The target is a DUF6314 domain-containing protein from Rhodovibrio.

Target sequence: MPVYDLCAFFVGRWAIVREIEDRRAGVRHVMRGSGTFALPSGDPAGLLYDETVTWRPAGQEMTGTRRYRIANLAGARAEVLFDDGRPFHALDLSAGTCAVHHDCPPDVYDGLYRVLDTDRFTVRWAVTGPRKDSVLMTTFKREP

Starting nanobody, numbered sequentially along the chain: EVQLVESGGGLVQAGGSLRLSCVASGILIRNYGIAWYRQPPGNERDWVATIVREYTQYADSVKGRFTVSRDNAKNTLYLQMNSLEPEDTATYYCWDNAHKIWGQGTLVTVSS

Structure prediction before any mutation:
Amino acid sequence: MPVYDLCAFFVGRWAIVREIEDRRAGVRHVMRGSGTFALPSGDPAGLLYDETVTWRPAGQEMTGTRRYRIANLAGARAEVLFDDGRPFHALDLSAGTCAVHHDCPPDVYDGLYRVLDTDRFTVRWAVTGPRKDSVLMTTFKREP
Amino acid sequence: EVQLVESGGGLVQAGGSLRLSCVASGILIRNYGIAWYRQPPGNERDWVATIVREYTQYADSVKGRFTVSRDNAKNTLYLQMNSLEPEDTATYYCWDNAHKIWGQGTLVTVSS
Repeated sequence: MPVYDLCAFFVGRWAIVREIEDRRAGVRHVMRGSGTFALPSGDPAGLLYDETVTWRPAGQEMTGTRRYRIANLAGARAEVLFDDGRPFHALDLSAGTCAVHHDCPPDVYDGLYRVLDTDRFTVRWAVTGPRKDSVLMTTFKREP
Repeated sequence: EVQLVESGGGLVQAGGSLRLSCVASGILIRNYGIAWYRQPPGNERDWVATIVREYTQYADSVKGRFTVSRDNAKNTLYLQMNSLEPEDTATYYCWDNAHKIWGQGTLVTVSS
């Protein structure tokens, strides 16, 4: 589904299910939690992303957090930054999908965003490198 | 093409109230983030308030006095301004972030 206003699409709270296939270790993890895209004070061209997820790899609960900045919002386009302002990748959802790329030497991150409807999107990351071979599939469902 | 047209400006005494309107055409306003800005005489445009879906945010200088709202049937954004102060004197603009479109503005003058 095409998105013409990234701010209007992303803003709010999302339930997350993230499936991680670690092909090097031959294991699979499932993480669950929430992510929030919030309006920053005084910046109509930005969003702040915060997520918290949990999983139980050996019956013990583990917690992970992640933060990004969404900057330079212009309709269907934006720049995704790490929380310290370093660039992560560009984003354009005008076609409802976006292939993205990030080099983190010695590893390579190849991503795919897919908008399913007004209340659901997915992001798939393939991470490859000398000691990495994993796929992360995250499903976002808008919370009421 | 997207157009935003502001109205409702005028002269008001300090402590008074006004409601500004922003009528949109070329888009369904419910699907977009829209903001109010103001430009005091001789100054830059300052952000006032934003509405995106059910979320709102206000500049600190207007919190508790101004309320942004939307009427989807009329495709109109409102700015209710209460407890007006002379410092609120400005031309008020709508801003469509998705299309980078400004309205033409409506002048608000707050007299002491």

All structures and effects on binding described here come from computation, not from experiment.

The mutant N31F/Y55T/K100R underperformed the starting nanobody in silico. Binder Tyr55 in CDR2 had rested against target Val11 and Gly12, whereas Asn31 and Lys100 had only grazed the target. The smaller threonine may have covered that patch poorly, but no reliable complex emerged to show it, and the starting nanobody remained the template.

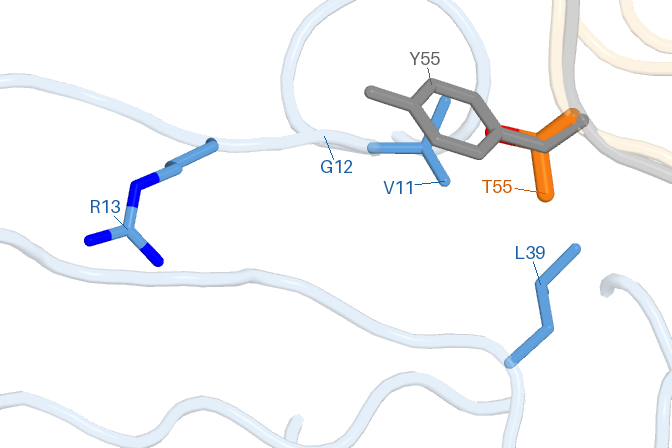
Y55T near target Val11 and Gly12, with the old side chain gray, the new one orange and target residues blue. Dashes in these pictures mark polar contacts in a single prediction; the description keeps to bonds found in a majority of the models.

Y32F/Y55E/N97E underperformed by a wide margin in silico, and its placement was uncertain. Binder Tyr32 had lain against target Tyr4 and Asp5, and its replacement was conservative. The glutamates were more suspect, bringing charge to a position facing target Val11 and to another near the acidic loop around target Asp43.

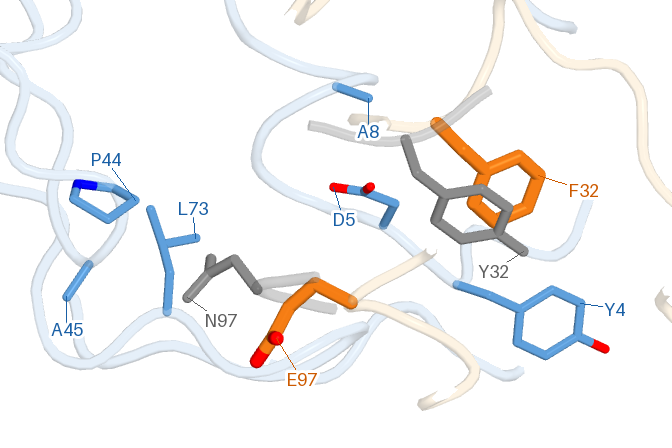
Y32F and N97E with target Tyr4, Asp5, Pro44 and Leu73.

With G33E/R53K/Q57T, the nanobody again underperformed heavily in silico. In the template, the Gly33 backbone hydrogen-bonded to target Asp5, Arg53 lay against target Ala8, Val11 and Arg142, and Gln57 met target Leu39 and Ser41. The mutant had no dependable pose, though repulsion between its Glu33 and target Asp5 was one plausible cause.

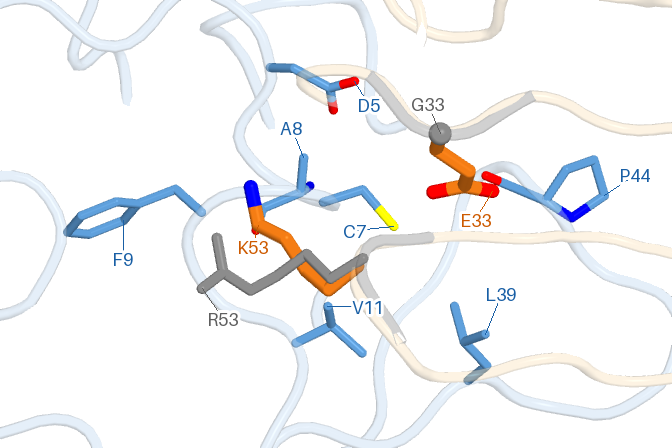
R53K and G33E overlaid on the template's pose, near target Asp5, Cys7, Ala8 and Val11.

N31H/R53P/Y55T also greatly underperformed in silico and could not be placed with confidence. It shortened both CDR2 side chains, Arg53 and Tyr55, that had covered target Val11. Proline also restricts the backbone and may have reshaped the loop.

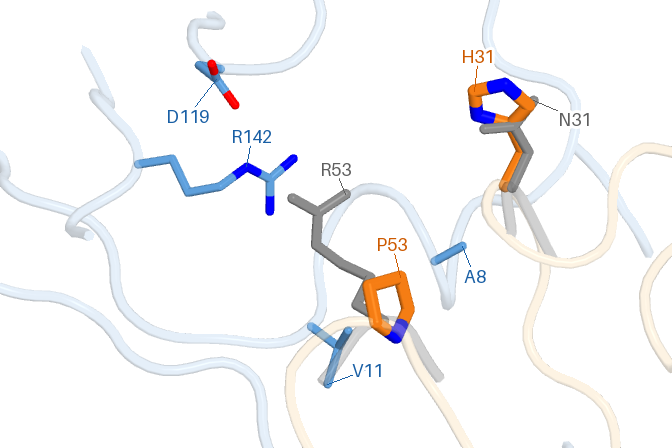
R53P and N31H overlaid on the template's pose, near target Ala8, Val11 and Arg142.

The CDR1 mutant N31H/Y32R/G33D underperformed severely in silico. It gave up the binder ring that had met target Tyr4 and introduced a carboxylate where the binder's backbone had bonded to target Asp5. Either could have hurt, but the modelled complex was too uncertain to tell.

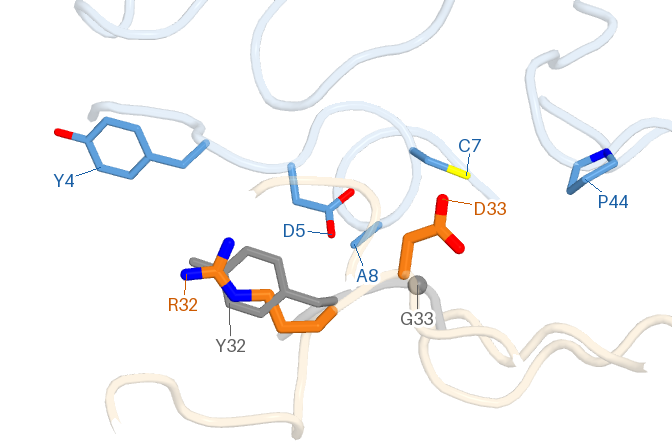
G33D and Y32R with target Tyr4, Asp5 and Cys7.

Y32F/Y55I/N97K outperformed the template in silico and replaced it. In CDR3, Asn97 had only brushed the target, but Lys97 formed a salt bridge with target Asp43 and a hydrogen bond to the Pro44 backbone. Binder Phe32 retained the contacts with target Tyr4 and Asp5, while Ile55 kept target Val11 and let go of Gly12. The lysine's new bonds were the likeliest source of the gain, although it was not tested alone.

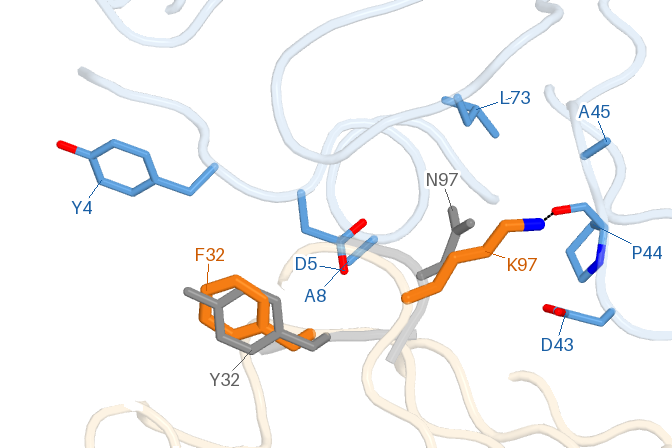
Y32F and N97K with target Tyr4, Asp5, Asp43 and Pro44.

N31Q/G33K/Q57L roughly matched the new template in silico and was not kept. Binder Lys33 preserved the backbone bond to target Asp5, reached Cys7, paired with Asp43 and hydrogen-bonded to the Pro44 backbone. However, binder Lys97 lost its own bond to Pro44, suggesting that the lysines competed for one site. Binder Leu57 touched target Leu39 without the hydrogen bond that glutamine had made, and Gln31 stayed peripheral.

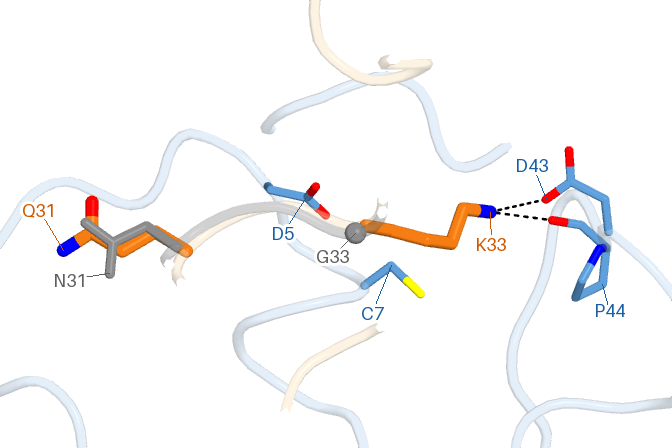
G33K and N31Q with target Asp5, Cys7, Asp43 and Pro44.

In silico, T50R/Q57S/K97S underperformed by a long way. Binder Arg50, replacing a threonine that hardly reached the target, hydrogen-bonded to the backbone of target Asp43, Pro44 and Gly46. Yet Ser97 lost both of the lysine's bonds, Ser57 lost the hydrogen bond to target Leu39, and binder Phe32 slipped off target Tyr4. The added backbone bonds apparently could not make up for these losses.

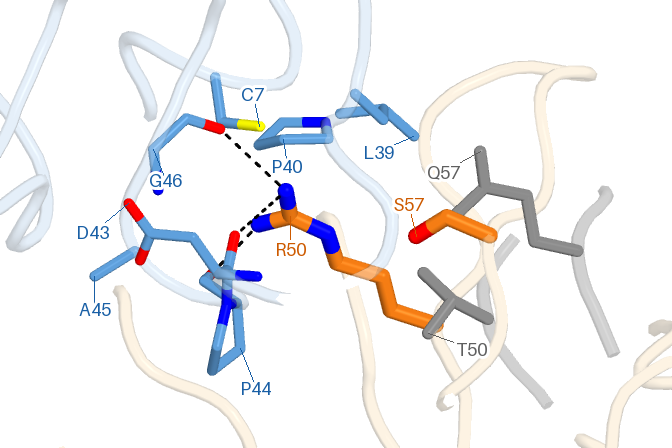
T50R and Q57S with target Leu39, Asp43, Pro44 and Gly46.

F32W/R53L/Q57D strongly underperformed in silico, yielding no trustworthy pose. The template's Arg53 had hydrogen-bonded to the backbone of target Ala8, which a leucine side chain cannot do. The bulkier ring beside target Tyr4 and the new charge beside target Leu39 may also have contributed.

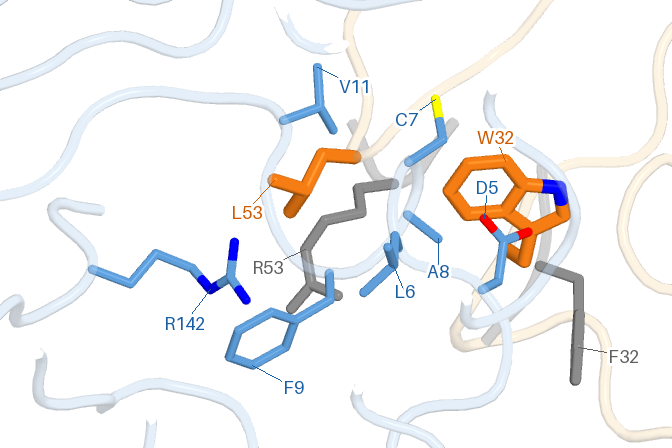
R53L and F32W overlaid on the template's pose, near target Asp5, Ala8, Val11 and Arg142.

For F32I/T50L/Q57K, performance in silico was about level with the template, which was retained. Binder Ile32 kept target Asp5 but lost Tyr4, Leu50 gained target Pro44, and Lys57 reproduced the glutamine's contacts with target Leu39. Binder Asp96 also came close to the like-charged target Asp5. Small gains and losses probably cancelled.

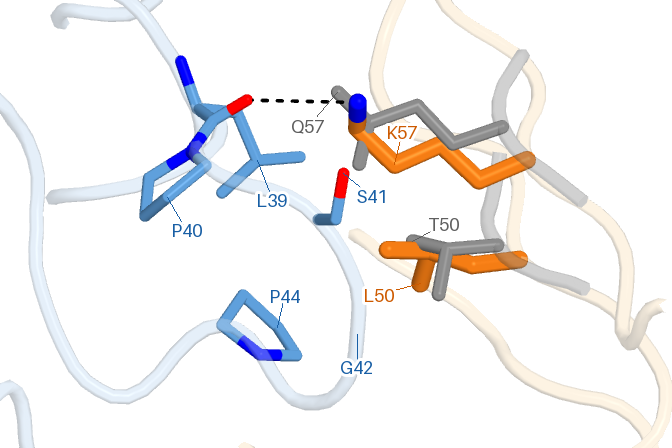
Q57K and T50L with target Leu39, Gly42 and Pro44.

R53Y/Q57K/K97H sharply underperformed in silico and had no well-defined pose. Since Lys57 had just been tolerated, suspicion fell on the removal of binder Arg53 and Lys97. Histidine, being shorter and mostly uncharged, would be a poor substitute for lysine opposite target Asp43.

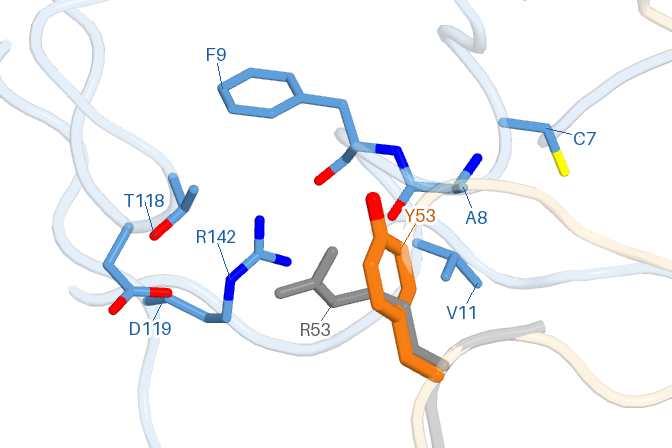
R53Y overlaid on the template's pose, near target Ala8, Val11, Thr118 and Arg142.

L28P/N31W/G33F outperformed the template in silico by a large margin and took its place. Binder Phe33 kept the backbone bond to target Asp5 and set its ring against Cys7, Asp43 and Pro44, where glycine had offered no side chain. Binder Trp31 reached target Thr118, while Pro28, like the leucine before it, made no steady contact. Binder Thr50 also gained a hydrogen bond to the target Gly42 backbone, although Val52 and Arg53 each shed a contact. The two rings probably helped by burying more surface, but their shares could not be separated.

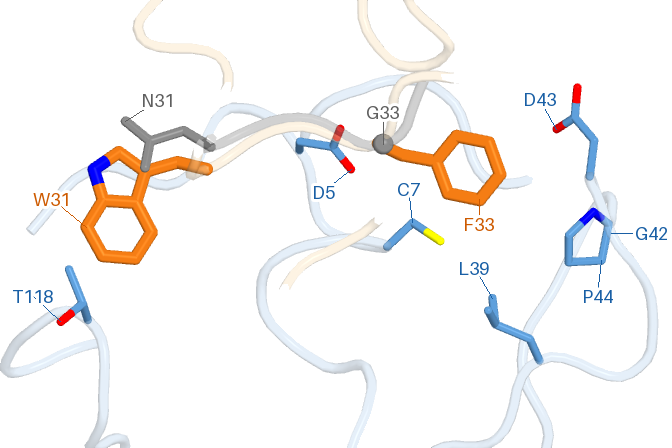
G33F and N31W with target Asp5, Cys7, Asp43, Pro44 and Thr118.

F32Y/F33P/K97R underperformed this template substantially in silico. Lacking a backbone NH, binder Pro33 lost the hydrogen bond to target Asp5, and it no longer reached Asp43 or Pro44. Binder Tyr32 lost target Tyr4, and Arg97 kept the salt bridge to target Asp43 but not the bond to Pro44. Binder Trp31, Thr50 and Trp95 lost contacts too, suggesting a wider shift of the interface.

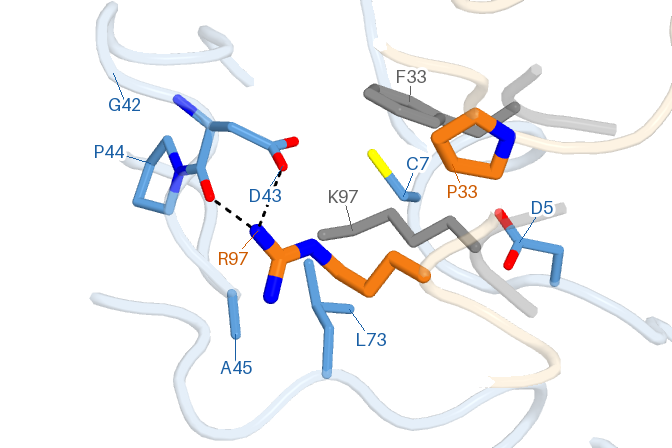
K97R and F33P with target Asp5, Cys7, Asp43 and Pro44.

The mutant I29V/I34M/Q57L outperformed in silico and became the template. Neither CDR1 position contacted the target steadily before or after, and binder Leu57 lay against target Leu39 as glutamine had. Leucine suits that nonpolar neighbor, and binder Asp96 no longer sat close to target Asp5. Still, Q57L had appeared earlier in a mutant that gained nothing, and the contacts did not clearly explain the improvement.

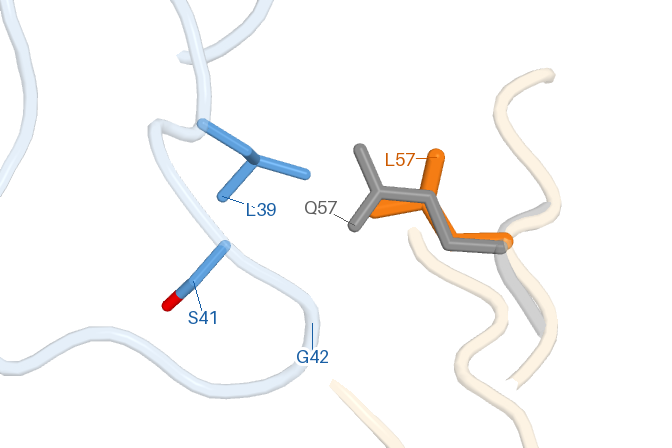
Q57L with target Leu39, Ser41 and Gly42.

P28D/F32H/K97R underperformed badly in silico, even though binder Arg97 kept both the salt bridge to target Asp43 and the bond to Pro44. It did lose the lysine's contact with target Cys7. Binder His32 left target Tyr4 and only skimmed Asp5, Phe33 came off target Pro44, and Asp96 again approached target Asp5, while Asp28 made no steady contact. Looser packing seemed the likelier problem than charge pairing at position 97.

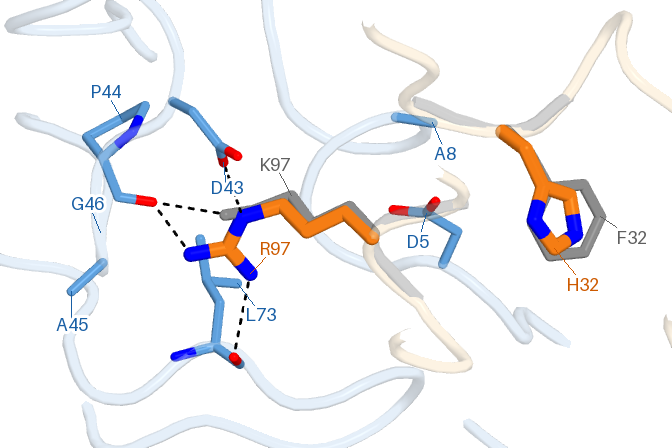
K97R and F32H with target Asp5, Ala8, Asp43 and Pro44.

In silico, R53E/I55Y/A98T underperformed markedly and gave no credible complex. Glutamate might have seemed a good partner for target Arg142, but its side chain could not donate the hydrogen bonds that binder Arg53 made to the backbone of target Ala8 and Thr118. The other mutations enlarged the side chains facing target Val11 and Asp5, so the cause remained unresolved.

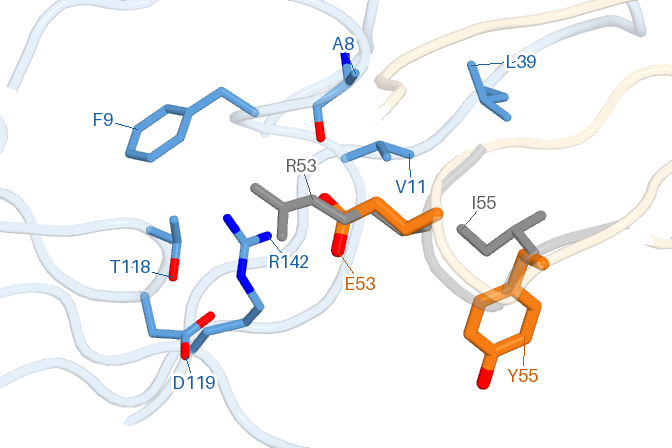
R53E and I55Y overlaid on the template's pose, near target Ala8, Val11, Thr118 and Arg142.

R53M/W95G/K97F underperformed drastically in silico, also without a reliable pose. It removed the hydrogen-bonding side chain at binder position 53, along with two partners of target Asp43: the hydrogen bond from Trp95 and the salt bridge from Lys97. The nonpolar replacements could presumably restore none of these.

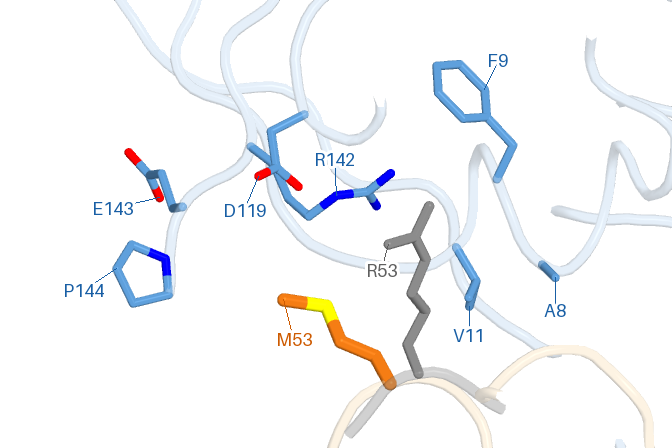
R53M overlaid on the template's pose, near target Ala8, Val11 and Arg142.

The best design was therefore the template carrying L28P, I29V, N31W, Y32F, G33F, I34M, Y55I, Q57L and N97K. It far outperformed the starting nanobody in silico, and its interface was predicted with confidence.

Final sequence: EVQLVESGGGLVQAGGSLRLSCVASGIPVRWFFMAWYRQPPGNERDWVATIVREITLYADSVKGRFTVSRDNAKNTLYLQMNSLEPEDTATYYCWDKAHKIWGQGTLVTVSS

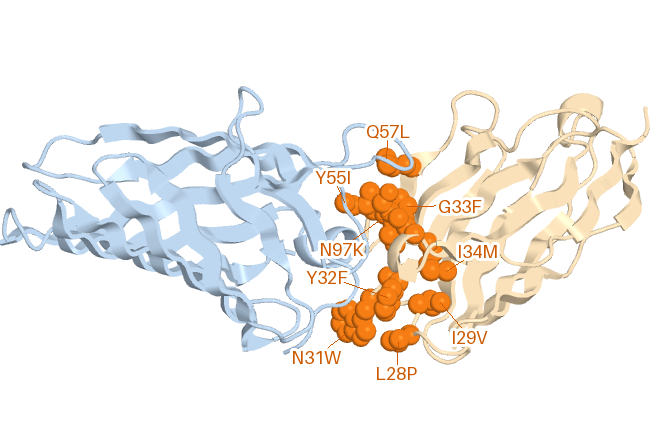
The whole final complex, with the target pale blue, the binder pale orange and side chains that differ from the start as orange spheres.

The predictions favored a binder that surrounded target Asp43, with a salt bridge from Lys97 and hydrogen bonds from Tyr37 and Trp95. They also favored aromatic side chains in CDR1: Trp31 against target Thr118, Phe32 against Tyr4 and Asp5, and Phe33 against Cys7 and the Asp43–Pro44 loop, its backbone still bonded to Asp5. In CDR2, they favored nonpolar Val52 and Ile55 over target Val11 and Leu57 at target Leu39, although binder position 57 also tolerated glutamine and lysine. Binder Arg53 appeared worth keeping despite the nearby target Arg142, since no mutant lacking it had a reliable pose.

The predictions disfavored mutants with acidic residues at binder positions 33, 55 or 97, proline at 33, histidine or arginine at 32, or any replacement of Lys97, even arginine. Because every mutation was made alongside others, these preferences remained inferences from combinations.